# Designing a minibinder for the TF-B3 domain-containing protein of Tripterygium wilfordii

Target sequence: MAFFEKTLTSTDVEKRLSIPTRCFAHFKGRIEGTHAVGLKVKDDKGQLMTFCCTTRKKGYKKPVFTKGWREYVRRKKLRAGDKIVFQPSGDEDGGVVYKIEAKRRITILGPQVWCNVSDA

Starting binder: SDEEIERRFREVHKMVEEGFKLVEEYEKSGRSEEGKREILRLLKELKKAMVELVAIIKEEIKKGEDYSEPLEDMADISDWEIEQFRKLNQ

Computed backbone of the complex, before any changes:
């Protein structure tokens, strides 16, 4: 499974994005035979980025996003509690491309809603 | 200790990997009753291992150690385990 939503933890914002266990087979397959793979990721404005996907060395050896992800966090000024939606974006010339969206919970006169996180 | 926690996490990781294999075999077999029982046995063992590991981590947290990342991993694995139970009941 390549689709996930995740509410970001402090560790996700400060270090790397850990991939939910349900997505392991997909991302481990992408890095099998290598130590890391660059994933093509588009944001909600169509800007193309590359997220480095690698396996942690210690503890629970799960796929994580490192370089590229940290730059996205800084650009969007993401913080713990924000939510991301990560999914395949469909067809591209010769490869899988993903799409990422970031949302933030805000309060509007009582109700709270999730809104897309804007950047500079 | 950190060494014991690391060892137990490796065992938990092995159980999760075995779980993926068993689920794949279960789907290929047409969702056999034997495959279902094997997955349920594994999930029970996984839960026991996780409960024991959480108890050990809680003792380290009382001493002021930071185990935030291992606890996040345990929650993630727990969510996955719950999802497998739901799928088996479909």
């Amino acid at each position: 499974m390549a689709f996930f939503e995740k509410t970001l933890t402090s560790t996700d914002v400060e270090k790397r994005l850990s991939i939910p266990t349900r997505c392991f087979a997909h991302f481990k397959g992408r890095i099998e035979g290598t130590h890391a793979v660059g994933l093509k990721v588009k944001d909600d404005k169509g800007q193309l980025m590359t997220f480095c996907c690698t396996t942690r060395k210690k503890g629970y050896k799960k796929p994580v996003f490192t370089k590229g992800w940290r730059e996205y966090v800084r650009r969007k000024k993401l913080r713990a509690g924000d939510k991301i939606v990560f999914q395949p974006s469909g067809d591209e010339d010769g490869g899988v491309v993903y799409k990422i969206e970031a949302k933030r919970r805000i309060t509007i006169l009582g109700p709270q809603v999730w809104c897309n996180v804007s950047d500079a | 200790s950190d060494e014991e926690i690391e060892r137990r996490f490796r065992e938990v990781h092995k159980m999760v990997e075995e779980g993926f294999k068993l689920v794949e075999e279960y789907e290929k077999s047409g969702r056999s009753e034997e495959g279902k029982r094997e997955i349920l046995r594994l999930l029970k063992e996984l839960k026991k291992a996780m409960v024991e590991l959480v108890a050990i981590i809680k003792e380290e947290i009382k001493k002021g150690e930071d185990y935030s990342e291992p606890l996040e991993d345990m929650a993630d694995i727990s969510d996955w385990e719950i999802e497998q139970f739901r799928k088996l009941n479909q």

All structures here are computed, and each verdict on binding is a prediction from a modeled interface score, not a measurement.

## Along the binder's helices

Problem: What do D73N and D76E do to helix 3 of the starting binder?

Solution: The mutant is inferior by the score. Neither it nor the start can be placed reliably on the target, so contacts offer no explanation. The start remains the working design.

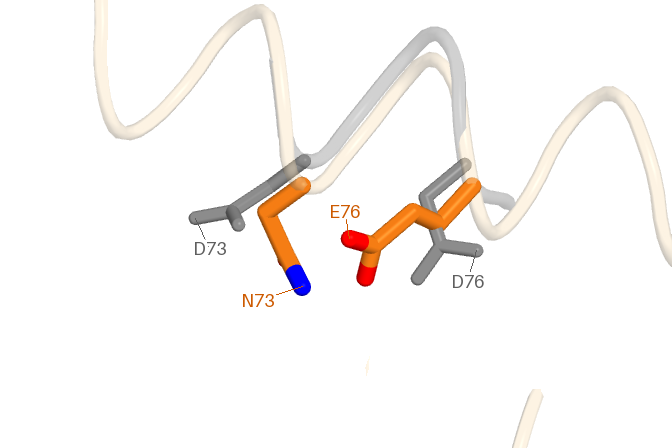
D73N and D76E, with the old binder laid onto the new pose, show old side chains in gray and new in orange, while target residues, blue in close-ups, are too distant to draw. The close-ups each come from a single predicted structure, whose polar contacts are dashed; the discussion ignores those that don't recur across predictions.

Problem: How do E6W and V16L fare in helix 1?

Solution: Predicted binding is essentially unchanged. W6 rests against target G59 and L16 against target T21, but these contacts bring no clear advantage, and neither edit is kept.

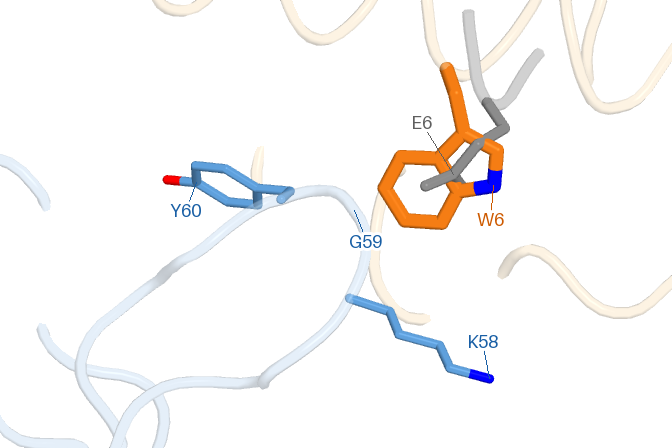
E6W is shown with target K58, G59 and Y60.

Problem: What follows from F9Y and F20R?

Solution: The pair is computed to be unfavorable and is dropped. Both edits make helix 1 more polar, but the binder's placement is uncertain before and after, leaving the cause unclear.

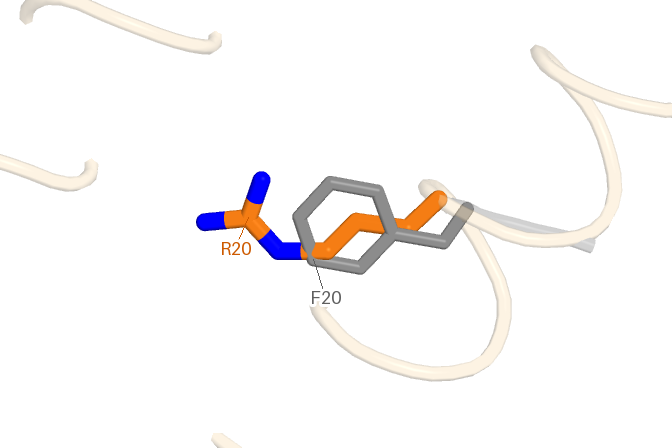
F20R is shown with the old binder laid onto the new pose and no target residue in range.

Problem: What happens with E17M in helix 1 and E65K in a loop?

Solution: Predicted binding is stronger, and this mutant becomes the working design. The binder now has a credible pose, with M17 against target F24, while K65 makes no lasting contact. Methionine plausibly suits an aromatic neighbor better than glutamate does, although the edits are not tested separately.

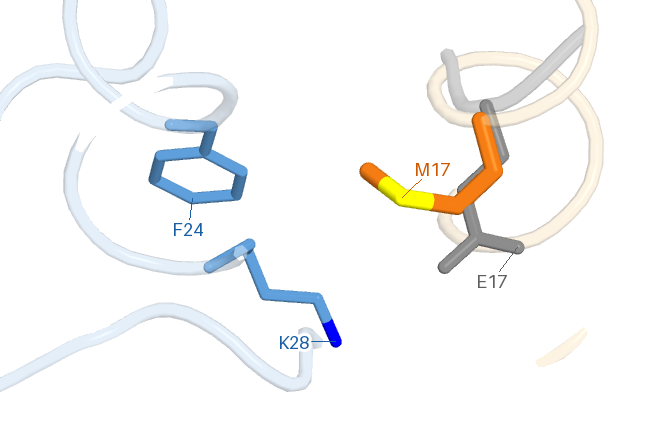
E17M is shown with target F24 and K28.

Problem: How does the working design respond to H13E and W80I?

Solution: The edits are predicted to be severely damaging and are discarded. Binder H13 lies against target Y60 and K61, and binder W80 against target T21 and R22. The mutant has no dependable pose, perhaps because neither replacement offers a flat ring to cover these surfaces.

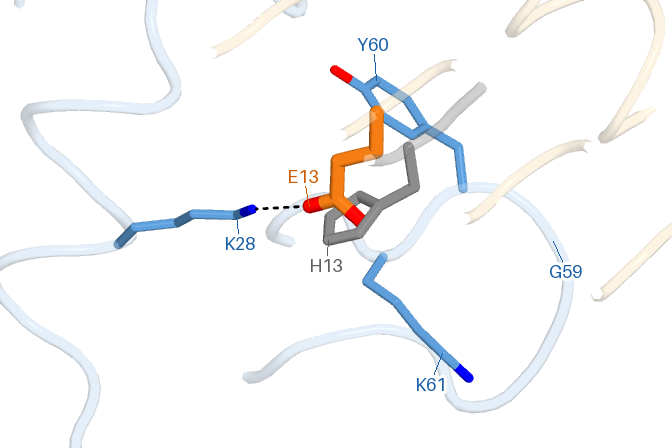
H13E is shown with target K28, G59, Y60 and K61.

## Around the target's T21 and R56

Problem: What is the effect of D73Q with D76F?

Solution: Predicted binding is much weaker, so the working design stands. Binder D73 forms salt bridges with target R56 and K62 and touches target Y60. Binder D76 sits against target P20 and T21, hydrogen-bonds to the side chain and backbone of that threonine, and also pairs with target K62. Removing both charges from this basic patch may explain why the pose becomes uncertain.

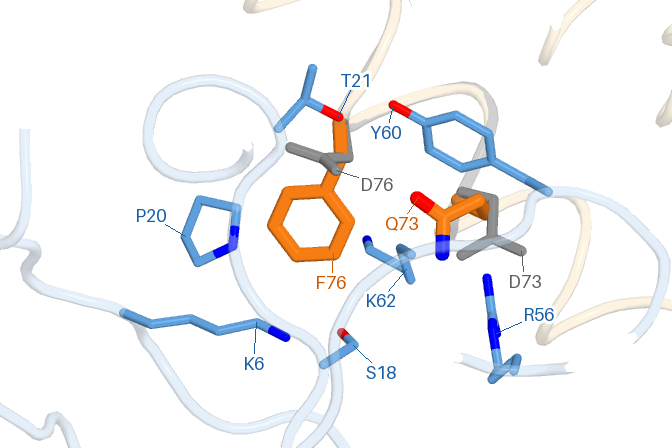
D73Q and D76F are laid onto the earlier pose near target P20, T21, R56, Y60 and K62.

Problem: How do the smaller polar residues of D76S and W80N perform?

Solution: This mutant is far inferior by the score and is set aside. Its placement is unreliable. Serine can hydrogen-bond but cannot replace the salt bridge to target K62, and asparagine probably covers less of target T21 and R22 than tryptophan does.

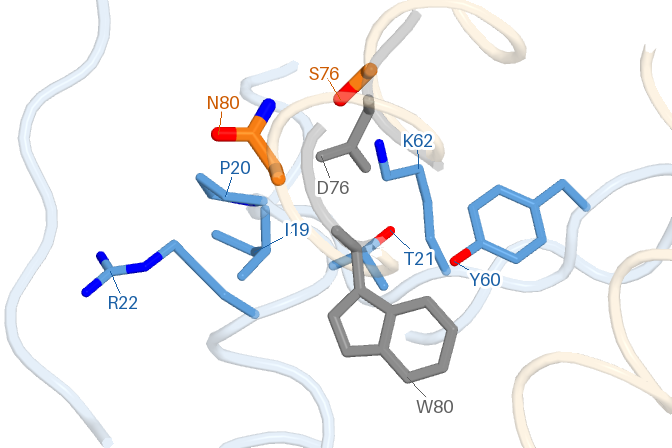
D76S and W80N are laid onto the earlier pose near target P20, T21, R22 and K62.

Problem: What comes of F9R and V23I in helix 1?

Solution: The pair is predicted to be highly advantageous and enters the working design. Binder F9 touches target G59 and Y60, whereas R9 keeps only the glycine contact and approaches the like-charged target R56. Position 23 has no stable target contact either way. These local changes do not explain the gain. Elsewhere, binder H13 gains a hydrogen bond to the backbone of target K61, and binder E69 settles against target R56, so the helices may be seated better.

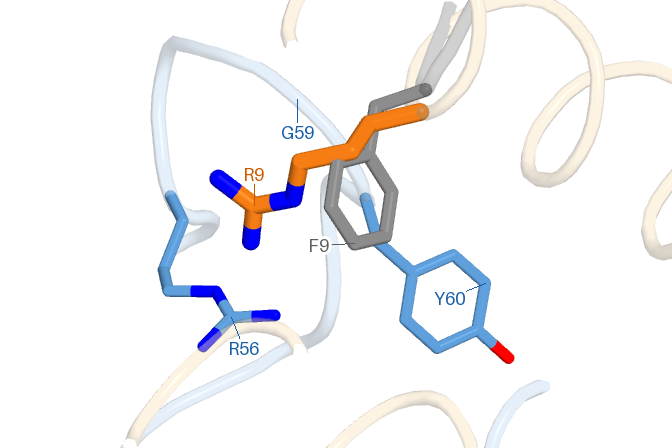
F9R is shown with target R56, G59 and Y60.

Problem: What results from R9I together with D76L?

Solution: The combination is computed to be strongly unfavorable and is not kept. No trustworthy pose remains. Leucine is close to aspartate in shape but cannot make its polar bonds to target T21 and K62. Replacing binder R9, which touches target G59, may also contribute.

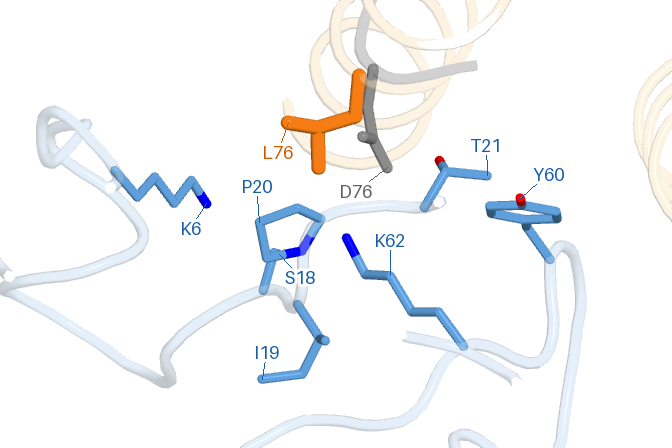
D76L is shown with target P20, T21, Y60 and K62.

## The target's basic patch and its flanks

Problem: How do E69R and E72S affect helix 3?

Solution: Predicted binding is far weaker, and both edits are dropped. Binder E69 forms salt bridges with target R16 and R56, while binder E72 touches target T9. An arginine facing those arginines would probably be repelled, and serine has less reach than glutamate. The mutant cannot be placed with confidence.

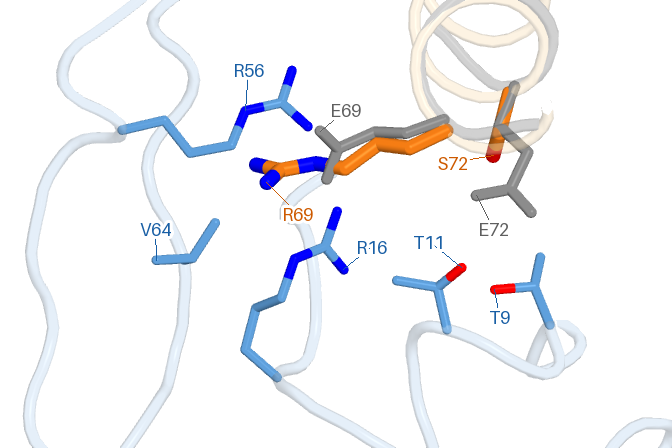
E69R and E72S are laid onto the earlier pose near target T9, T11, R16 and R56.

Problem: What about V16A with E69F?

Solution: By the score, this mutant is greatly inferior, and the working design stays. Alanine trims the side chain with which binder V16 meets target Y60, and phenylalanine cannot form salt bridges with target R16 and R56. Either loss could account for the uncertain pose.

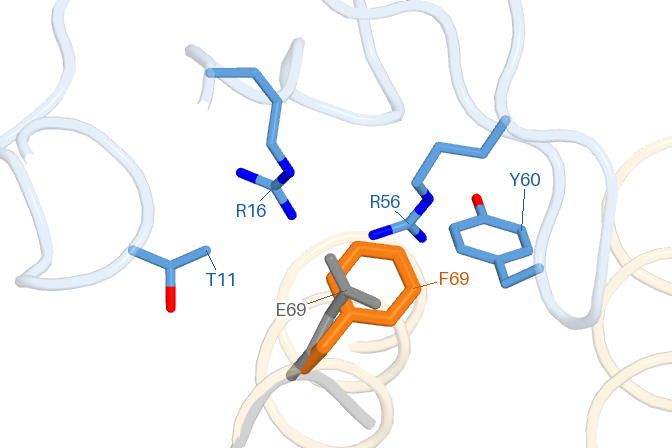
E69F is laid onto the earlier pose near target T11, R16, R56 and Y60.

Problem: What do the tyrosines of R9Y and F20Y bring?

Solution: They are predicted to be very damaging and are not carried forward. Y9 touches target G59 and Y60, much as the original phenylalanine does. Binder F20 lies against target T21 and F24, while Y20 keeps the aromatic contact and instead hydrogen-bonds to the threonine's backbone. Binder E69 no longer rests on target R56, suggesting that the seating gained with F9R and V23I is partly undone. An added hydrogen bond need not improve the whole interface.

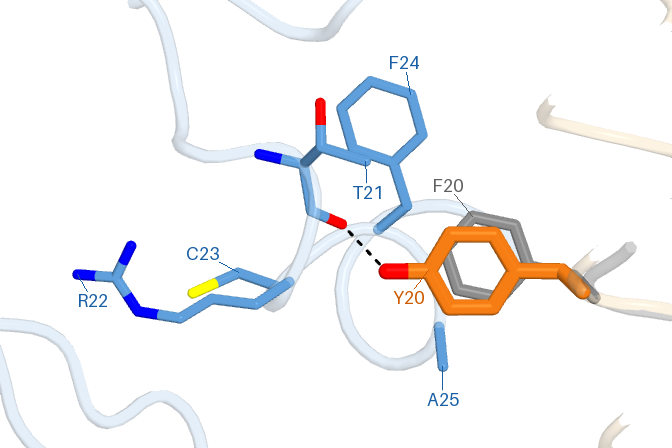
F20Y is shown with target T21, R22, C23, F24 and A25.

Problem: How does the binder take D73E and D76W?

Solution: Predicted binding is much weaker, and the edits are discarded. The pose is again uncertain. E73 retains the charge that pairs with target R56 and K62 but is longer, while W76 puts a bulky, uncharged ring beside target T21 and K62. Position 76 is a plausible cause, so this mutant does not rule out glutamate at 73.

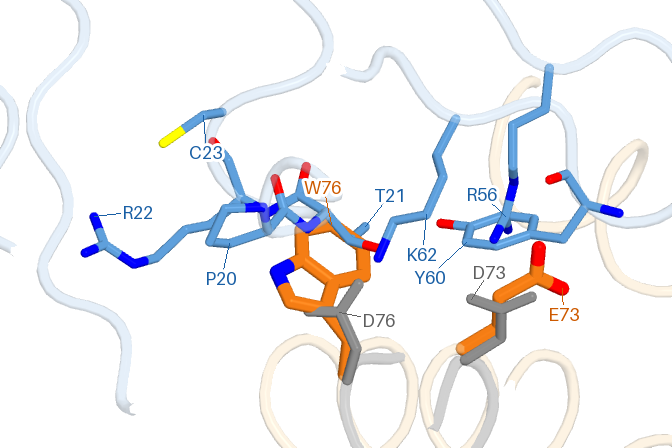
D73E and D76W are laid onto the earlier pose near target P20, T21, R56, Y60 and K62.

## Helix 1 and the start of helix 3

Problem: What is the outcome of E6R and F20L?

Solution: The pair is computed to be highly unfavorable and is dropped. Binder E6 hydrogen-bonds to the backbone of target G59, whereas R6 finds no lasting partner. L20 still meets target F24 but loses target T21. The pose shifts, separating binder R9 from target G59 and binder H13 from target K61, which suggests that one or both original residues help position helix 1.

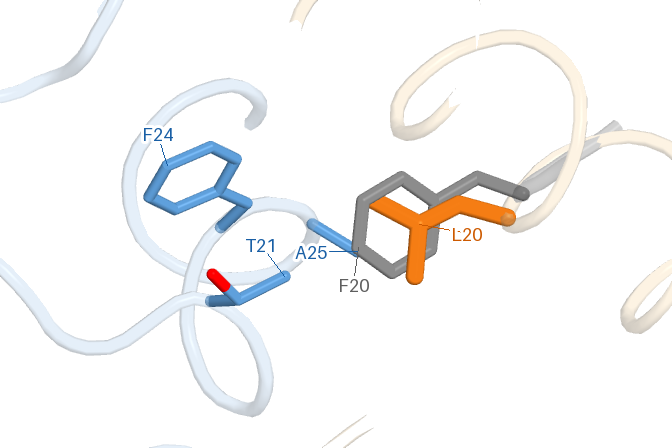
F20L is shown with target T21, F24 and A25.

Problem: What happens when H13E is paired with F20E?

Solution: The mutant is far inferior by the score, leaving the working design unchanged. It has no reliable pose. The edits remove the histidine ring beside target Y60 and K61 and put a charge where binder F20 meets target T21 and F24. Acidic residues apparently do not suit every part of this basic target.

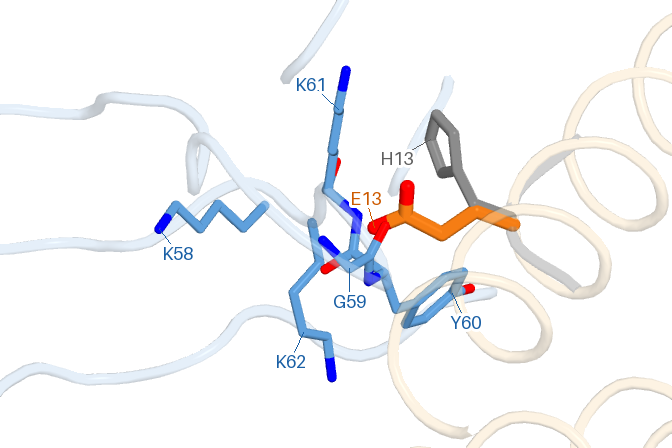
H13E is laid onto the earlier pose near target G59, Y60, K61 and K62.

Problem: What do M15L and S68E change?

Solution: Predicted binding is stronger, and both edits join the working design. Neither M15 nor L15 contacts the target consistently, and nor does binder S68. The longer E68 hydrogen-bonds to the side chain and backbone of target T11. Binder E72 also gains a salt bridge with target K6 and a hydrogen bond to target S18, though it nears the like-charged target D12. These bonds plausibly explain the gain, but a contribution from M15L cannot be excluded.

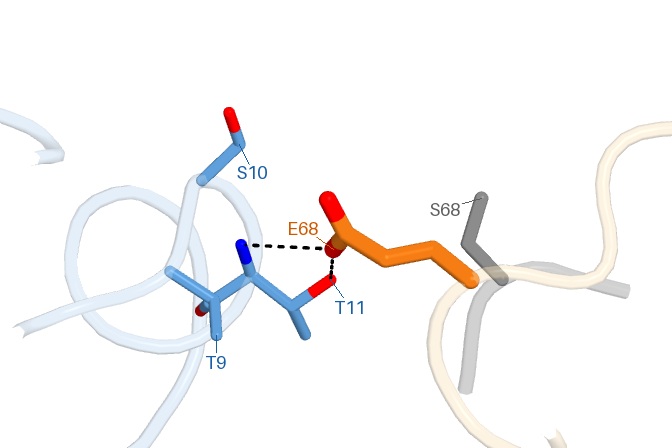
S68E is shown with target T9, S10 and T11.

## The whole interface

The best design carries F9R, M15L, E17M, V23I, E65K and S68E. It has a confidently modeled interface and is far superior to the start by the score.

Final binder: SDEEIERRRREVHKLVMEGFKLIEEYEKSGRSEEGKREILRLLKELKKAMVELVAIIKEEIKKGKDYEEPLEDMADISDWEIEQFRKLNQ

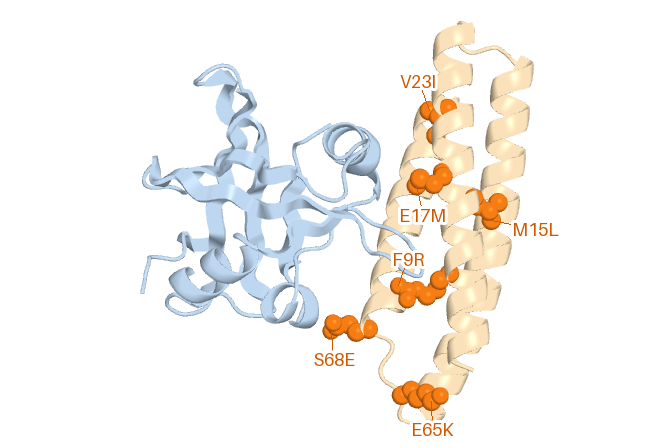
The final complex shows the target in pale blue, the binder in pale orange and the side chains that differ from the start as orange spheres.

Because the edits come in pairs, the preferences of single positions are inferences. On helix 3, the predictions favor acidic side chains: E69 facing target R16 and R56, D73 facing target R56 and K62, and D76 facing target T21 and K62. Binder E68 and E72 extend this polar network to target T11, K6 and S18, and binder E83 pairs with target R22.

The predictions also favor nonpolar and ring contacts alongside those charges: binder V16 and I77 on target Y60, M17 and F20 on target F24, and W80 on target T21 and R22. On helix 1, binder E6 and H13 supply hydrogen bonds to the backbone of target G59 and K61. Arginine is the apparent preference at binder position 9, despite the nearby positive charge.

The changes to avoid are those that remove or reverse the charge of binder E69, replace D76 or F20, put glutamate at position 13, or shrink W80. Every mutant containing one is predicted to bind more weakly.